Nanobody design against a bacterial thioredoxin

The nanobody covers the surface around the active-site cysteines of a gammaproteobacterial thioredoxin, where a largely hydrophobic helix face meets loops with exposed backbone. All structures and binding effects here are computed rather than measured, so they may be mistaken.

Target sequence: MTNQVIKLNDQNFESLNKKDAKLVVRLWAEWCAPCQMMSPIYEQVADNLADENIIMGELNIDDFPSVAAKLAVRSIPTVVVFKNGKEINRSVGMMPAPELQALILKD

Starting nanobody: EVQLVESGGGLVQPGRSLTLSCAASGSLSEVVQTGWYRQAPGKQRELVAAIFKDLIFYADSVKGRFTISRDNAKNSIYLQMNSLRPEDTALYYCARGDQENDGADYWGQGTQVTVSS

Computed backbone of the complex, before any changes:
């Protein structure tokens, strides 16, 4: 278990999205089996990218539905990548670590 | 056109074991998730264990006690439940979901597990 993944809420999502780092947001829920299976993959990628200027976060859509609605998320898991407060990449569905890492590192 | 039939539930004392079985009457694809959910009286349905390709998930409450397995030749999945506790009492559902998204789309009728001293 890595400590590199930040638990997002409606407050820190906004503040972290203002930083000069990329912000990666994984949207998930406890009832979502693909989301649960993706968790160790996401943690592995967070460890792999720990020295990069990248903030890896996850947001539970049942706890913070307003953030999920703001991001127009209709299916989970979804990964959204922000740079300078702007969404630059998005992917829906579970994916293996190399594909997730490529999504995050793409400009 | 997938039908899921659970079996193996029953009344057992705490500390005992049960094996739940789920037979699918249609084809299962390797790209679909299959798993077990449970619903206790007065609680919301929760994901217990799931298998997708070579990935396996267990809820924290059952790790080390429950084991999910899949027999592709029999088109079946199983849940071995060891060291049962009263809080494991629930209706257990076998379920199947589409691909890499969301929760399950197909559900069995459920099999009751009751753990009582």
């Amino acid at each position: 278990m890595t400590n590199q993944v930040i638990k997002l809420n409606d407050q820190n999502f906004e503040s972290l999205n203002k930083k000069d780092a990329k912000l990666v947001v994984r949207l998930w829920a406890e009832w979502c089996a693909p989301c649960q299976m993706m968790s160790p993959i996401y943690e592995q990628v967070a460890d792999n990218l720990a020295d990069e200027n990248i903030i890896m976060g996850e947001l539970n859509i049942d706890d913070f539905p307003s953030v999920a609605a703001k991001l127009a998320v209709r299916s989970i898991p979804t990964v959204v990548v922000f740079k300078n407060g702007k969404e630059i990449n998005r992917s829906v569905g579970m994916m293996p670590a190399p594909e997730l890492q490529a999504l995050i590192l793409k400009d | 056109e997938v039908q899921l039939v659970e079996s193996g539930g029953g009344l057992v004392q705490p500390g005992r074991s049960l094996t739940l079985s789920c037979a699918a009457s249609g084809s299962l694809s390797e790209v679909v998730q299959t798993g077990w959910y449970r619903q206790a009286p007065g609680k919301q349905r929760e994901l217990v264990a799931a298998i997708f390709k070579d990935l396996i998930f267990y809820a924290d409450s059952v790790k080390g006690r429950f084991t999910i397995s899949r027999d592709n030749a029999k088109n079946s999945i199983y849940l071995q439940m060891n060291s049962l506790r009263p809080e494991d009492t629930a209706l257990y559902y076998c379920a199947r979901g589409d691909q890499e998204n969301d929760g399950a789309d197909y559900w069995g009728q459920g099999t009751q597990v009751t753990v009582s001293s």

Numbering runs sequentially along each chain. Initially, the binder's CDR2 residues F52, L55 and F57 surround target M37, while D102 in CDR3 hydrogen-bonds to target S75 and I76.

Problem: How does D to A at position 102 in CDR3 fare?

Solution: It ranks worse. Aspartate hydrogen-bonds to target S75 and the I76 backbone, whereas the alanine variant cannot be placed reliably. Those side-chain bonds may help anchor this early design.

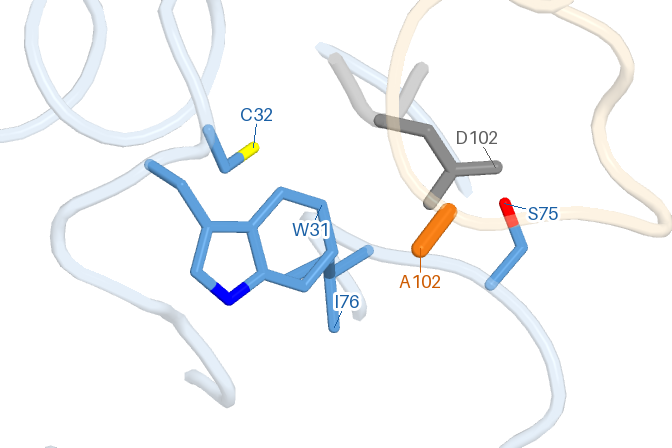
D to A at position 102, with the old side chain gray, the new one orange, and target W31, C32, S75 and I76 blue. These views use one predicted model apiece and draw its polar contacts as dashes; the text follows the consensus of the predictions, so the two can differ.

Problem: What does N to T at position 101 in CDR3 do?

Solution: It is predicted to improve binding and is kept. Asparagine only grazes the target, while threonine rests against target S75 and I76. Its branched shape may fit this loop better, although binder D102 loses its hydrogen bond to S75.

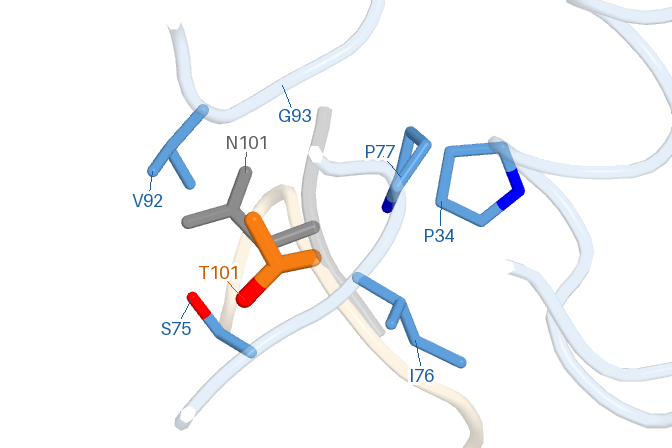
N to T at position 101, near target S75 and I76.

Problem: What follows from I to Y at position 56 in CDR2 with D to R at position 102?

Solution: The variant comes out far behind the best design so far, with no dependable pose. Binder I56 only brushes target M37, but D102 bonds to the target's I76 backbone. Arginine might be repelled by target R74, though neither change is tested alone.

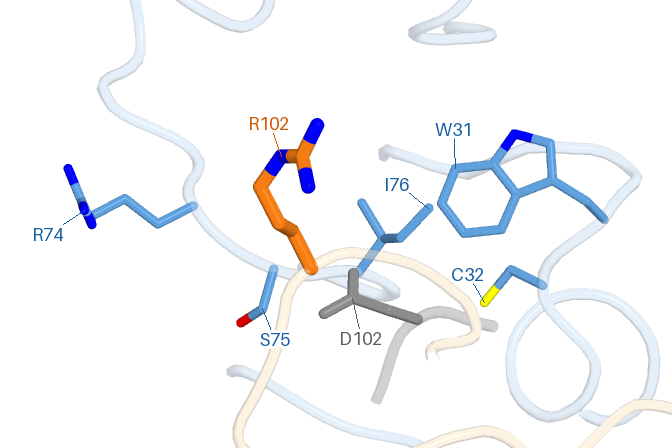
D to R at position 102, overlaid on the earlier pose near target R74 and I76.

Problem: What about T to Q at position 101 with D to V at position 102?

Solution: This ranks far worse, and its placement is uncertain. Both original residues lie against target S75. Glutamine may be too long, or valine may suffer from having no hydrogen-bonding side chain.

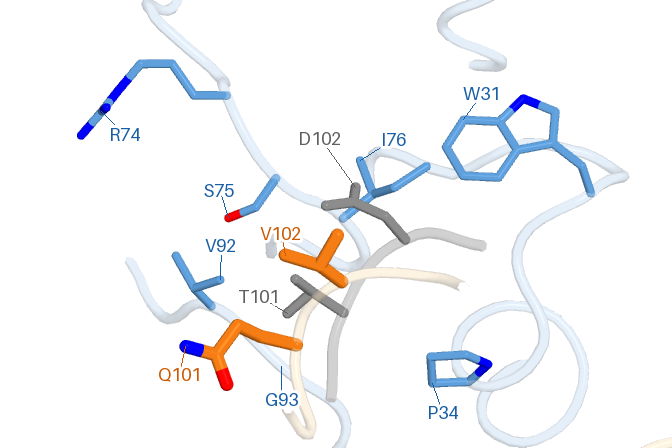
T to Q at position 101 and D to V at position 102, near target S75 and I76.

Problem: How does L to F at position 55 in CDR2 compare?

Solution: It ranks about the same, so leucine stays. Either hydrophobic side chain meets target M37 and M94, and the ring finds no new partner. Binder T101 loses its packing against target I76.

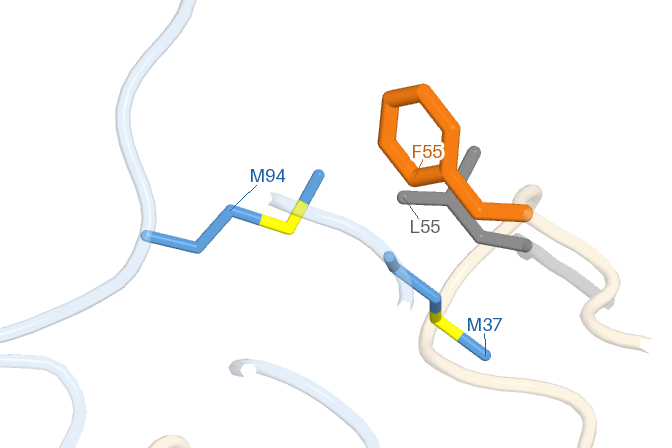
L to F at position 55, near target M37 and M94.

Problem: What happens with F to Y at position 57 in CDR2 and E to G at position 100 in CDR3?

Solution: The pair is predicted to impair binding greatly and gives no trustworthy pose. Binder F57 covers target Q36 and M37, while E100 hardly reaches target P34. Glycine may loosen CDR3, but its effect is not isolated.

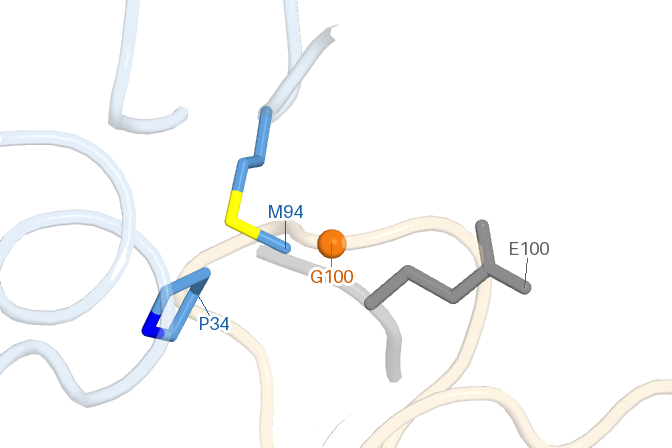
E to G at position 100, near target P34 and M94.

Problem: How does F to R at position 52 in CDR2 fare?

Solution: It comes out far behind in the prediction. Phenylalanine lies against target P34 and M37, and the arginine variant has no reliable placement. Burying a charge on this nonpolar patch is probably costly.

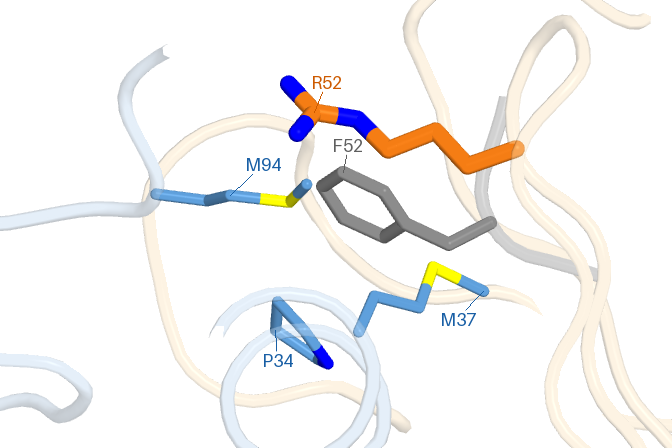
F to R at position 52, near target P34, M37 and M94.

Problem: What about Q to F at position 33 in CDR1 with D to L at position 102?

Solution: Together they rank far worse, leaving the pose unresolved. Binder Q33 only skims target A33 and P34. Leucine cannot reproduce aspartate's side-chain bond to the target's I76 backbone, although either change could be responsible.

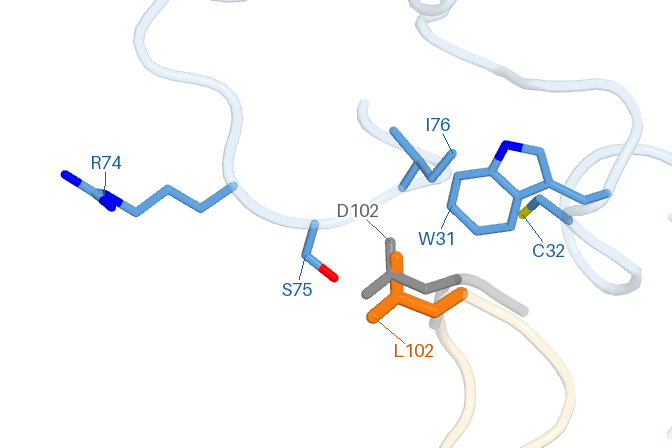
D to L at position 102, near target W31, S75 and I76.

Problem: What follows from I to M at position 56 with G to R at position 103 in CDR3?

Solution: Predicted binding is greatly impaired, and no convincing pose emerges. The original contacts are faint and explain little. Arginine may not fit where glycine passes target W31 and C32.

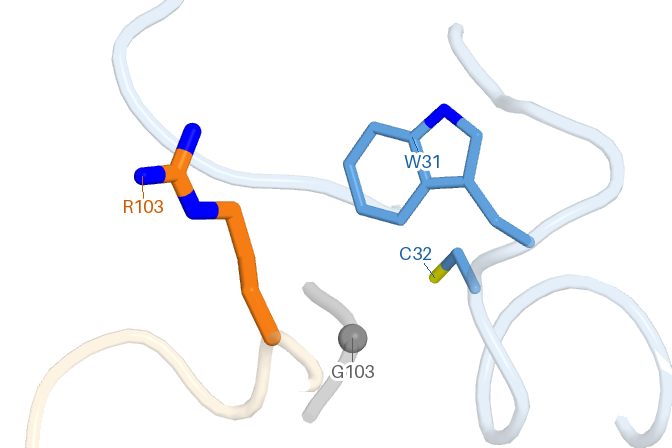
G to R at position 103, overlaid on the earlier pose near target W31 and C32.

Problem: How do F to H at position 57 and G to S at position 103 fare together?

Solution: They rank far worse, with an uncertain structure. Histidine is more polar than the phenylalanine covering target Q36 and M37, and serine restricts the backbone more than glycine. Either could matter.

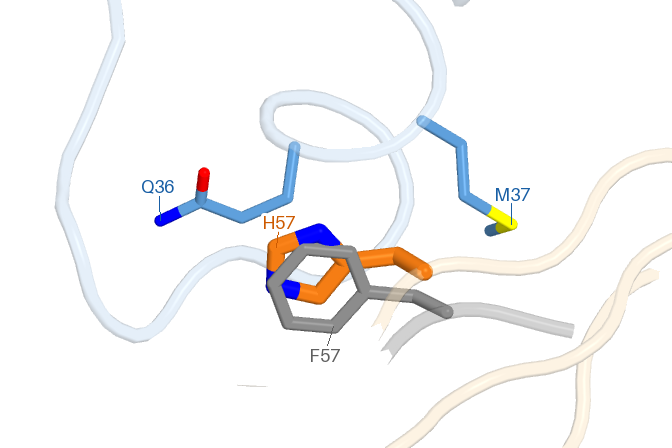
F to H at position 57, near target Q36 and M37.

Problem: What happens with L to K at position 55 and F to R at position 57?

Solution: The variant comes out far behind in the prediction and cannot be positioned confidently. Two hydrophobic neighbours of target M37 become positively charged, which probably suits the methionine poorly.

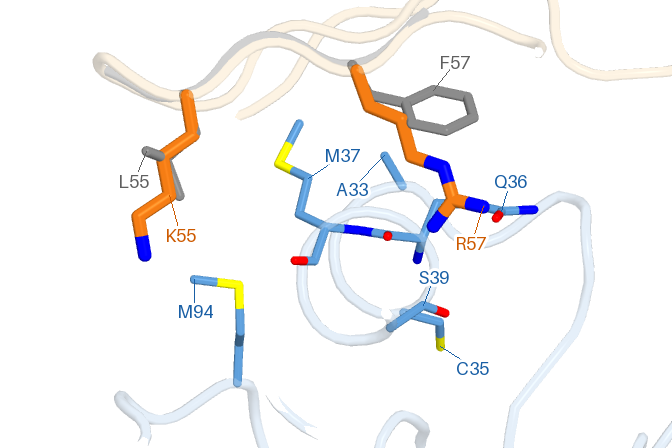
L to K at position 55 and F to R at position 57, overlaid on the earlier pose near target Q36, M37 and M94.

Problem: What about Q to Y at position 33 with D to E at position 102?

Solution: This ranks worse. Tyrosine gains packing against target A33, P34 and M37, and glutamate keeps the bonds to target I76 while reaching W31. Binder T101 loses its packing against target S75, but the contacts do not clearly explain the decline.

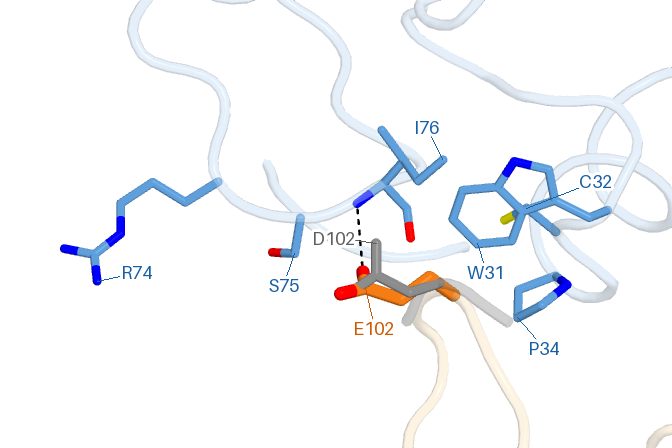
D to E at position 102, near target W31 and I76.

Problem: How do Q to W at position 33 and L to Y at position 55 fare together?

Solution: They come out ahead in the prediction, and both are kept. Tryptophan covers target A33, P34 and M37, where glutamine makes little contact. Tyrosine retains target M37 and M94 and adds I41. Binder A50 also meets target M37, while T101 loses its packing. Broader coverage of the helix plausibly helps, though neither change earns the credit alone.

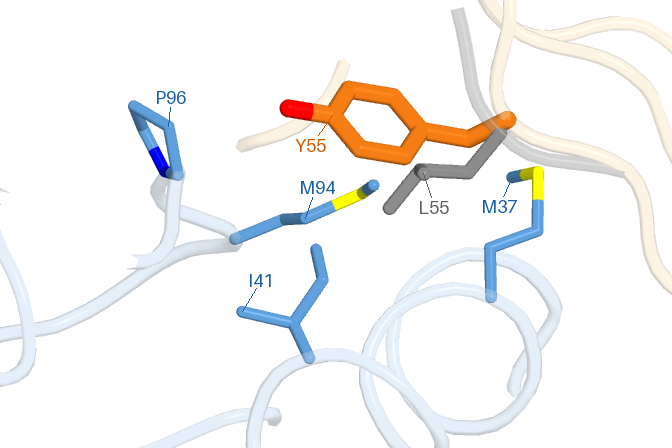
L to Y at position 55, with the old binder overlaid on the new pose near target M37, I41 and M94.

Problem: What follows from F to L at position 52 with I to T at position 56?

Solution: The pair ranks better and is carried forward. Leucine stays against target M37 but gives up phenylalanine's contact with M94, while threonine, like isoleucine, only grazes M37. These contacts leave the gain unexplained.

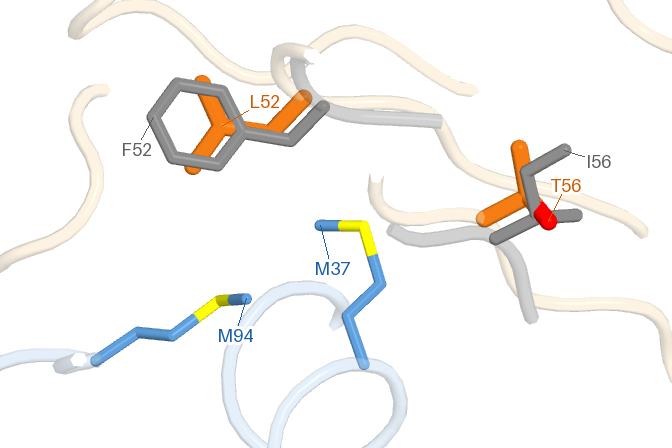
F to L at position 52 and I to T at position 56, near target M37 and M94.

Problem: What happens with F to Y at position 57 and E to Y at position 100?

Solution: The prediction is about level, so neither is kept. Binder Y57 holds target Q36 but loses M37. Binder Y100 lacks the backbone hydrogen bond that E100 now makes to target S75, while D102 gains contact with target C32, perhaps compensating.

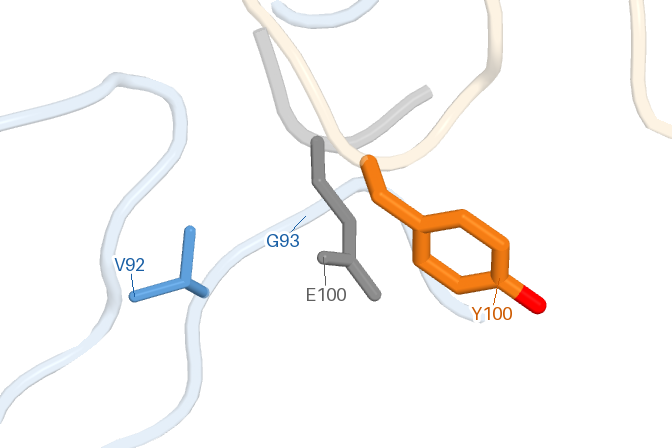
E to Y at position 100, near target V92 and G93.

Problem: What about F to Y at position 57 with D to A at position 102?

Solution: It roughly ties with the best design so far and is not adopted. Tyrosine again loses target M37. Alanine trades contact with target S75 for C32, retaining W31 and the backbone-to-backbone bond with I76. The remodelled interface may depend less on aspartate than the starting one does.

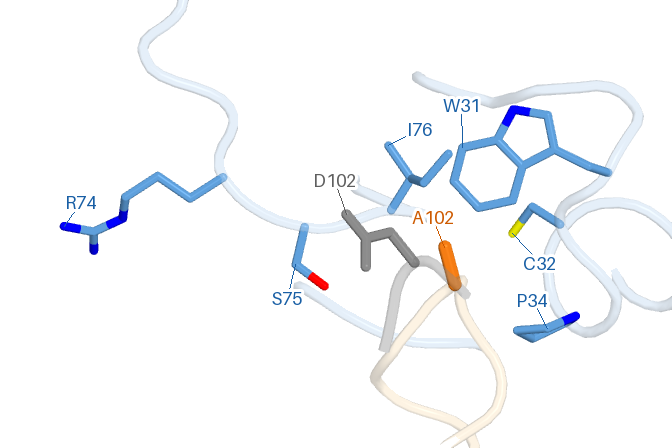
D to A at position 102, near target W31, C32 and I76.

The best design overall carries W33, L52, Y55, T56 and T101. It ranks far better than the start and has a confidently predicted interface.

Final nanobody: EVQLVESGGGLVQPGRSLTLSCAASGSLSEVVWTGWYRQAPGKQRELVAAILKDYTFYADSVKGRFTISRDNAKNSIYLQMNSLRPEDTALYYCARGDQETDGADYWGQGTQVTVSS

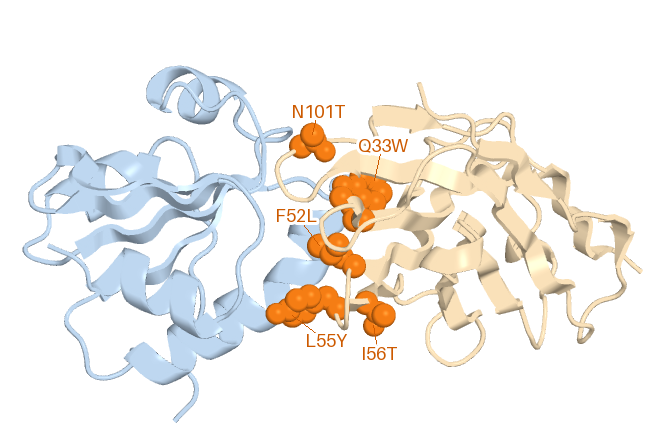
The final complex, with the target pale blue, the binder pale orange and the changed side chains as orange spheres.

The predictions favor hydrophobic coverage of the target helix around M37. The binder supplies this through large aromatics at positions 33 and 55, leucine at 52 and phenylalanine at 57, where tyrosine is tolerated in some combinations. Framework L47 adds packing against target A33 and Q36, and binder Y37 hydrogen-bonds to the target's W31 backbone.

Along the target loops, the predictions favor backbone hydrogen bonds from binder Q99, E100 and D102 to target M94, S75 and I76, respectively. Threonine suits position 101 and aspartate suits 102, with alanine tolerated there only in the remodelled design. They disfavor positive charge against target M37. Larger or branched hydrophobic residues at 102, arginine or glutamate there, glycine at 100 and replacements for G103 also look unfavorable, although that evidence comes only from paired changes.